User: The target is a bacterial ABM domain-containing protein: MDHVLIIHSVRDYAAWKQVFDEAAALRRRAGELSYQLLRDEHDANRVVHFSRWTSLAEARAFFESPGLEEIRRRAGVEAPEFNYLHGLEQGTL

The starting nanobody, numbered sequentially along its chain, is: QLQLVESGGGLVQAGGSMRLSCAASRNFKDYDVGWHRQAPGKQRELVAKILFVLKDYADSVKGRFTISRDNTKNTVYLQMNSLKVEDTAVYYCAAYDYDGTKEYWGQGTQVTVSS

Backbone model:
């Protein structure tokens, strides 16, 4: 139950979202199993990508690859913060 | 392995148009695909590249050339308009996977622009 929490600003959400959607198959092959996409309450361009992964090692290899760094730059991503997290619990109330 | 085959080159008069095609042996929609060209006695240069909806062009061809992709045909196109004699070159298709570890090249297609 490994997760990645990415917080970053995007220059143009619509343009970034097209890249995000087109890269879905790439993320799945790399090890992403599911995701939630969220945004800051007050800053529509501050986007949160919370995802579940097969392993943190695979997630690091994917997100920190030079090719993906270039994709983020071309897609207008700024100041990305990556948090690699082990799962403790998931519940429904 | 990914195989790339260029087609569509030939002789065209200055001011004319030509479309190049780069057909892949399998799905390559996740690859950064580019057109490069090499004129006689010159170094090979990037002309245009496409990854998803992201497109980039060399300054010398902006406004005249358009790169596009048809994933149902596993093909990337270069539409070349308002051709100039200086566009004469061998044009190569190249594809790079996202992590940068592999690159694939076609054999090239000759474009000759006559005055």
């Amino acid at each position: 139950m490994d997760h990645v929490l990415i917080i970053h600003s995007v220059r143009d959400y619509a343009a970034w979202k097209q890249v995000f959607d087109e890269a879905a198959a790439l993320r799945r092959r790399a090890g992403e199993l599911s995701y939630q996409l969220l945004r800051d309450e007050h800053d529509a361009n501050r986007v949160v990508h919370f995802s579940r992964w097969t392993s943190l090692a695979e997630a690091r290899a994917f997100f920190e690859s030079p090719g993906l760094e270039e994709i983020r730059r071309r897609a207008g991503v700024e100041a990305p913060e990556f948090n690699y997290l082990h799962g403790l619990e998931q519940g429904t109330l | 392995q990914l195989q790339l085959v260029e087609s569509g080159g030939g002789l065209v008069q200055a001011g004319g148009s030509m479309r190049l095609s780069c057909a892949a042996s399998r799905n390559f929609k996740d690859y950064d695909v580019g057109w490069h060209r090499q004129a006689p006695g010159k170094q090979r240069e990037l002309v245009a590249k496409i990854l998803f909806v992201l497109k980039d062009y060399a300054d010398s061809v902006k406004g005249r050339f358009t790169i596009s992709r048809d994933n149902t045909k596993n093909t990337v196109y270069l539409q070349m308009n308002s051709l100039k004699v200086e566009d004469t070159a061998v044009y190569y298709c190249a594809a790079y996977d996202y992590d940068g570890t592999k690159e694939y090249w076609g054999q090239g297609t000759q474009v000759t622009v006559s005055s």

Reply: All structures and effects described here come from computation, not from experiment.

User: The first trial makes L51N and F52M in the binder's CDR2. L51 rests on target I71, and F52 on target E22 and A23. What happens?

Reply: The variant is predicted to bind far worse and has no reliable pose. Losing hydrophobic bulk may be the cause, but the edits cannot be separated. The starting design remains the reference, the best so far.

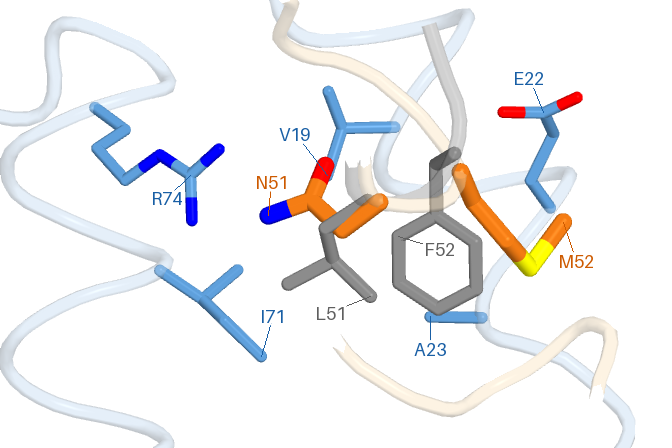
L51N and F52M overlaid on the earlier pose near target V19, E22, A23, I71 and R74, with old side chains gray, new ones orange and target residues blue. Here and below, any dashes link polar atoms that lie close in one sampled model; only those that persist from model to model count as bonds in the text.

User: Binder V53 touches target Q18 and makes a backbone hydrogen bond to E22. What about V53S?

Reply: The modelled interface improves, making this the reference. Serine keeps both contacts and adds a side-chain hydrogen bond to E22, the likely source of the gain. Binder Y98 also trades its backbone bond with target G67 for contact with I71.

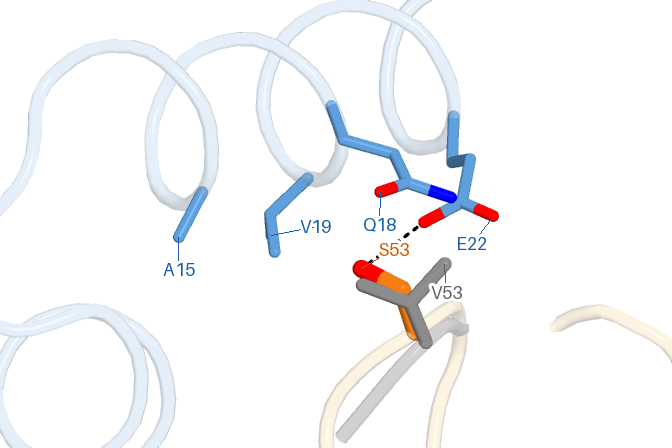
V53S beside target A15, Q18, V19 and E22.

User: And L51R, replacing the leucine against target I71?

Reply: It ranks lower. Arginine still reaches I71, but binder Y98 loses its contact there. A positive charge probably suits this nonpolar patch near target R74 poorly.

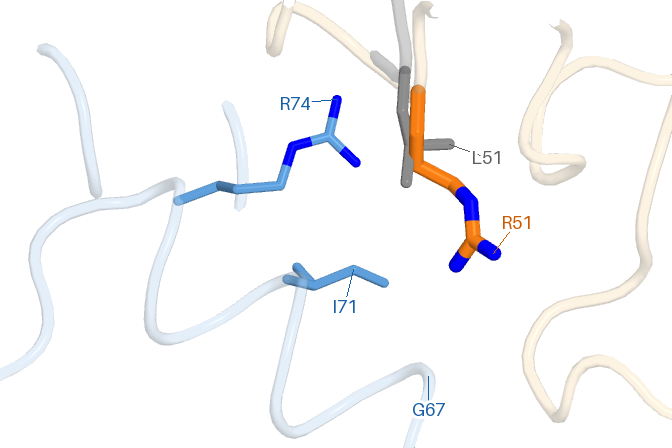
L51R with target G67, I71 and R74.

User: Next come K29R, D30L and F52R. Binder K29 grazes target A25, D30 forms a salt bridge with target R29, and F52 lies on target E22 and A23.

Reply: Together they are predicted to be strongly deleterious, with no dependable placement of the binder. Removing the salt bridge or the aromatic ring could each contribute.

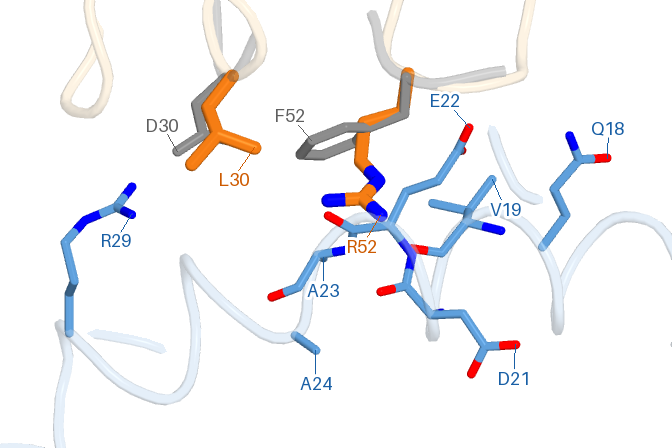
F52R and D30L overlaid on the earlier pose near target E22, A23 and R29.

User: In CDR3, Y98 meets target L26, G67 and I71. How does Y98L fare?

Reply: It is predicted to be neutral and is not kept. Leucine still touches L26 and I71, suggesting that nonpolar contact matters more here than the tyrosine hydroxyl.

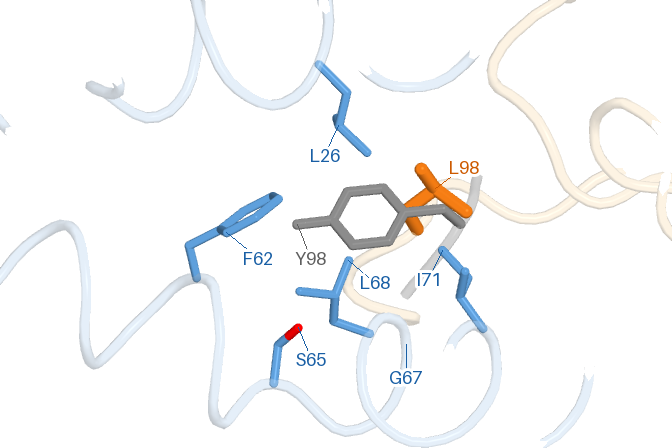
Y98L among target L26, F62, G67 and I71.

User: What if that tyrosine changes through Y98W, alongside Y96K? Binder Y96 has no stable target contact.

Reply: The pair is predicted to bind better and becomes the reference. W98 covers target L26, F62, G67 and L68, while binder D30 and F52 gain contact with L26. K96 finds no steady partner. The larger ring plausibly fills this hydrophobic patch better, though neither edit is tested alone.

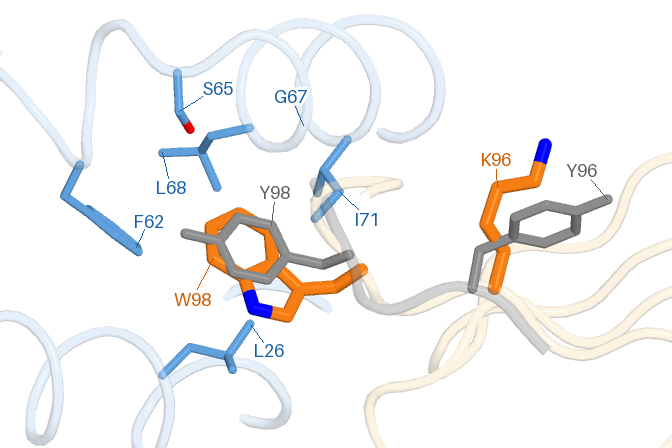
Y98W and Y96K with target L26, F62, G67 and L68.

User: Binder D97 makes no lasting contact with the target. Does D97T matter?

Reply: The ranking hardly moves, so the reference stands. Threonine makes no lasting contact either, which probably explains the tolerance.

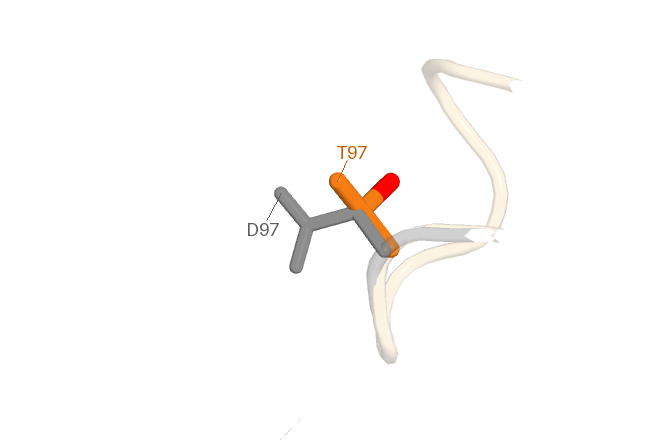
D97T, with no target residue near enough to draw.

User: And K102A, at another CDR3 position without a steady partner?

Reply: It is predicted to be neutral and is set aside. Alanine also stays off the target, so the lysine seems dispensable.

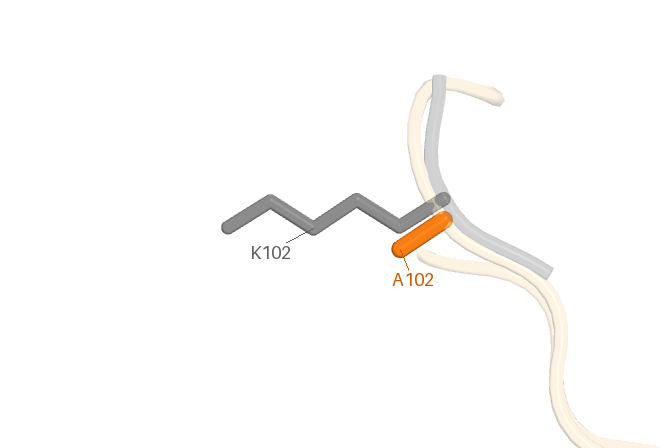
K102A, with no target residue within drawing range.

User: Now D30Y, L51P and L54D. On the target, D30 engages L26 and R29, L51 meets I71, and L54 lies against V19, R74 and A75.

Reply: This ranks far lower, and no trustworthy pose emerges. Possible causes include the lost salt bridge, proline distorting CDR2, and a charge replacing a well-packed leucine.

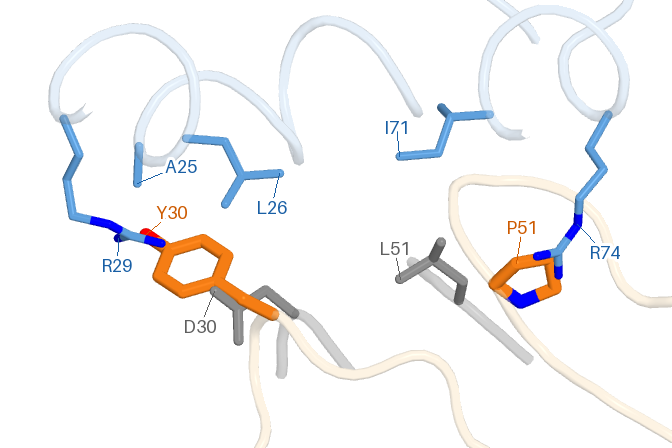
D30Y and L51P overlaid on the earlier pose near target L26, R29, I71 and R74.

User: Binder S53 touches target Q18 and bonds to E22 through both backbone and side chain. What does S53Y do?

Reply: The modelled interface deteriorates sharply. Tyrosine spreads over target A15, Q18 and V19 but gives up the bonds to E22. The extra surface apparently cannot replace that polar fit.

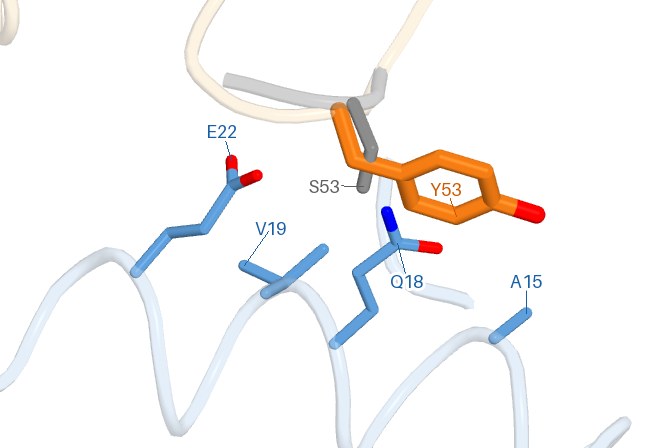
S53Y beside target A15, Q18, V19 and E22.

User: In CDR3, D99 only brushes target G67. What about D99H?

Reply: It is predicted to bind worse. Histidine has no stable target contact, and the contacts do not explain the drop.

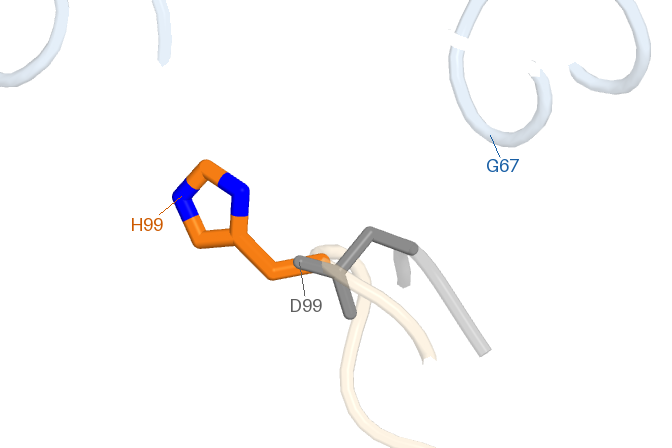
D99H near target G67.

User: Back at the serine that meets target Q18 and E22, how does S53I do?

Reply: It ranks much lower. Isoleucine touches target Q18 and V19 and keeps the backbone bond to E22, but lacks the hydroxyl. Taken with valine and tyrosine, this suggests a site suited to a small hydrogen-bond donor.

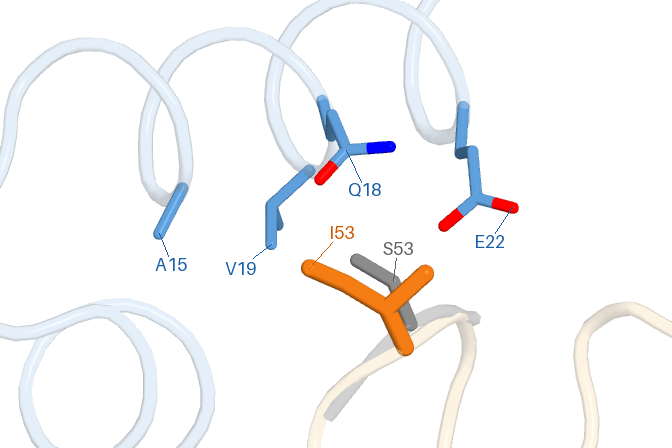
S53I with target A15, Q18, V19 and E22.

User: Consider D32N, L54F and W98F. Binder D32 pairs with target R74, L54 contacts target V19, R74 and A75, and W98 covers target L26, F62, G67 and L68.

Reply: The combination is predicted to bind far worse. N32 loses the salt bridge, and F98 exchanges target F62 for I71. F54 keeps the leucine's partners and adds I71. The losses may outweigh the added packing, but no single edit can be blamed.

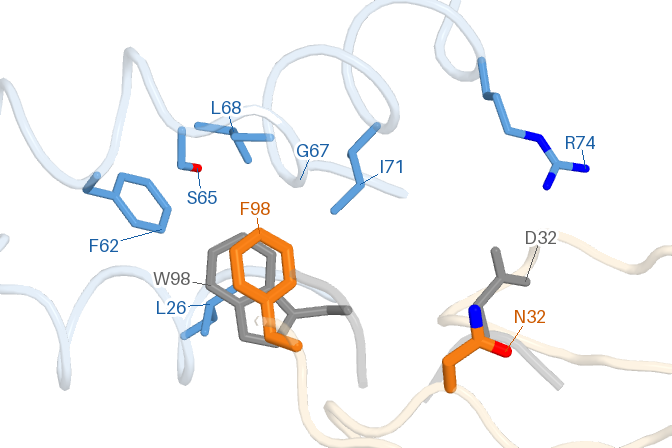
W98F and D32N with target L26, F62, I71 and R74.

User: What about L51F with D97T and K102A? L51 sits on target I71, while the other two lack steady contacts.

Reply: This is predicted to be beneficial, and all three edits enter the reference. F51 spans target V19 and I71, whereas T97 and A102 remain unengaged. Binder K49 gains a salt bridge to target E70, although D32 now lies near that like charge and some packing on target L26 and G67 is lost. Since D97T and K102A are each neutral alone, the gain probably comes from the ring bridging two target helices.

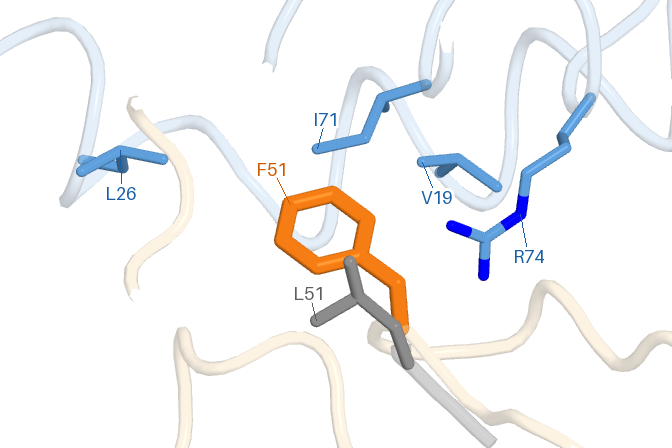
L51F among target V19, L26, I71 and R74.

User: Next are I50E, F51L and S53D. Binder I50 skims target R74, F51 spans target V19 and I71, and S53 meets target Q18 and bonds to E22.

Reply: The modelled interface deteriorates greatly, and the pose shifts. E50 still only skims R74, L51 loses V19, and D53 puts a negative charge beside E22 in place of the hydrogen bonds. Repulsion is a plausible contributor, though it is not isolated.

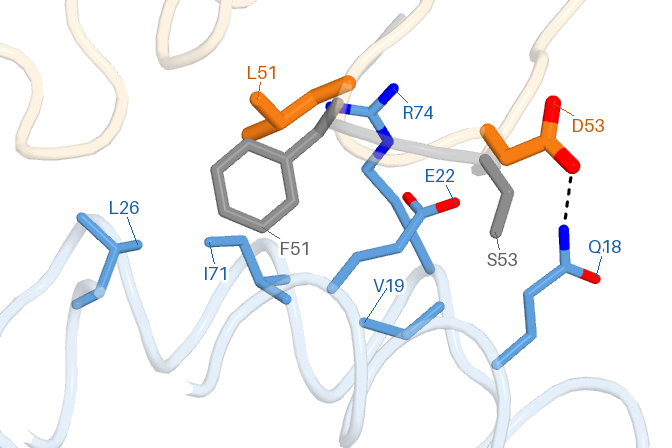
S53D and F51L with target Q18, V19, E22 and I71.

User: How about F52Y, L54F and W98T? Their current target partners are E22 and A23 for F52; V19, R74 and A75 for L54; and L26 and F62 for W98.

Reply: The set is predicted to be highly deleterious. Y52 keeps the same partners, but F54 loses V19. T98 makes backbone hydrogen bonds with target S65, G67 and L68 while leaving L26 and F62. Those bonds seem not to compensate for the lost hydrophobic packing.

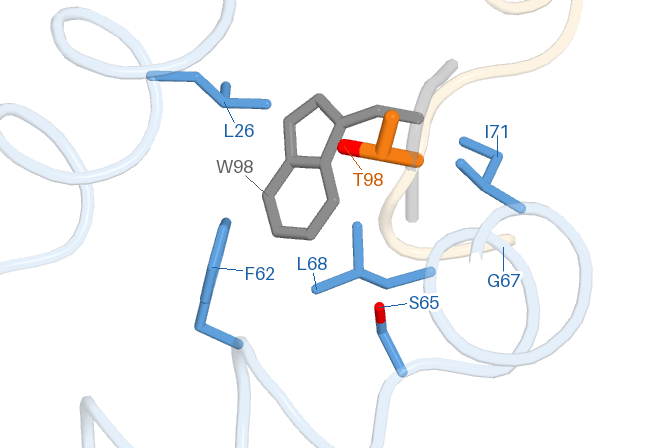
W98T near target L26, F62, S65, G67 and L68.

User: And K29T with K96E? Binder K29 has no steady partner, and K96 just reaches target E70.

Reply: The variant ranks about level, leaving the reference unchanged. Neither new residue holds a target contact. The salt bridge from binder K49 to target E70 disappears, so it appears inessential.

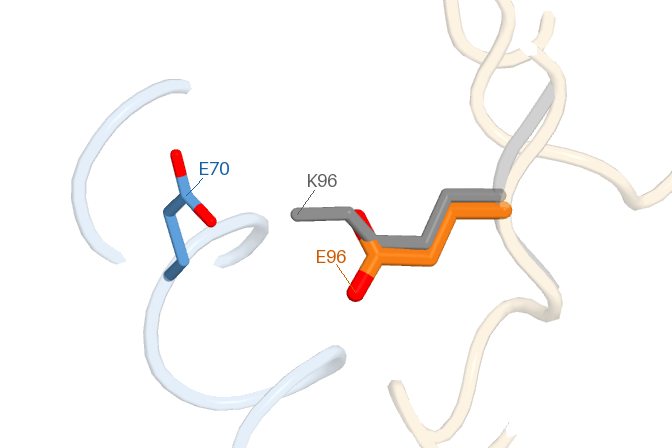
K96E near target E70.

User: What do K49Q, F51L and F52Y do? Binder K49 pairs with target E70 and lies against the like-charged R74. F51 touches target V19 and I71, and F52 target E22 and A23.

Reply: The design is predicted to bind worse. Q49 keeps only R74, L51 keeps only I71, and Y52 retains its partners. Losing V19 fits the earlier evidence for F51, though the other edits may contribute.

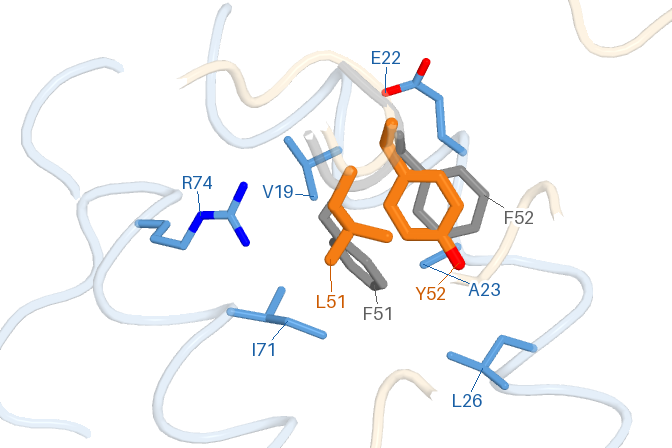
F52Y and F51L with target V19, E22, A23 and I71.

User: Which design is best overall?

Reply: The one carrying L51F, V53S, Y96K, D97T, Y98W and K102A, which has a confidently modelled interface and is predicted to bind far better than the start: QLQLVESGGGLVQAGGSMRLSCAASRNFKDYDVGWHRQAPGKQRELVAKIFFSLKDYADSVKGRFTISRDNTKNTVYLQMNSLKVEDTAVYYCAAKTWDGTAEYWGQGTQVTVSS

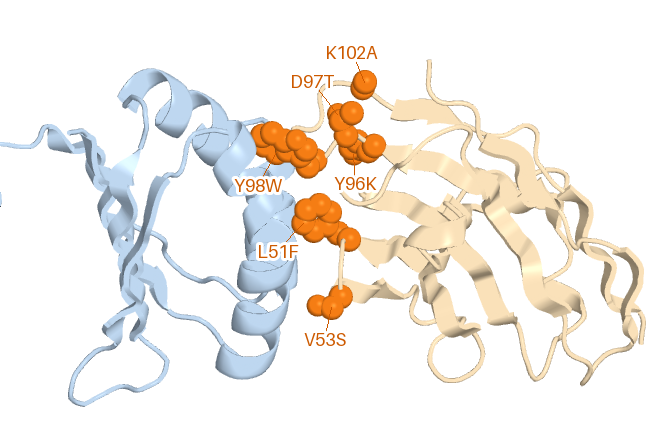
The whole final complex, with the target pale blue, the binder pale orange and side chains that differ from the start as orange spheres.

User: What does this target want from a binder?

Reply: The predictions favor hydrophobic packing on its helices, flanked by polar contacts. In CDR2, that means an aromatic F51 across target V19 and I71, and a small donor, S53, for target E22. In CDR3, they favor a large nonpolar residue such as W98 on target L26 and F62, and keeping D99, whose backbone bonds with target G67.

The best model also retains F52 on target E22 and A23, L54 on target V19, R74 and A75, and acidic partners for the target's arginines: D30 for R29, and D32 and D56 for R74. Support for these is less direct, since D56 is never edited and the others change only in combinations.

Binder positions 29, 96, 97 and 102 appear tolerant. The predictions argue against arginine at 51, bulk at 53 and histidine at 99 and, less certainly, against an acid at 53 or a small polar residue at 98.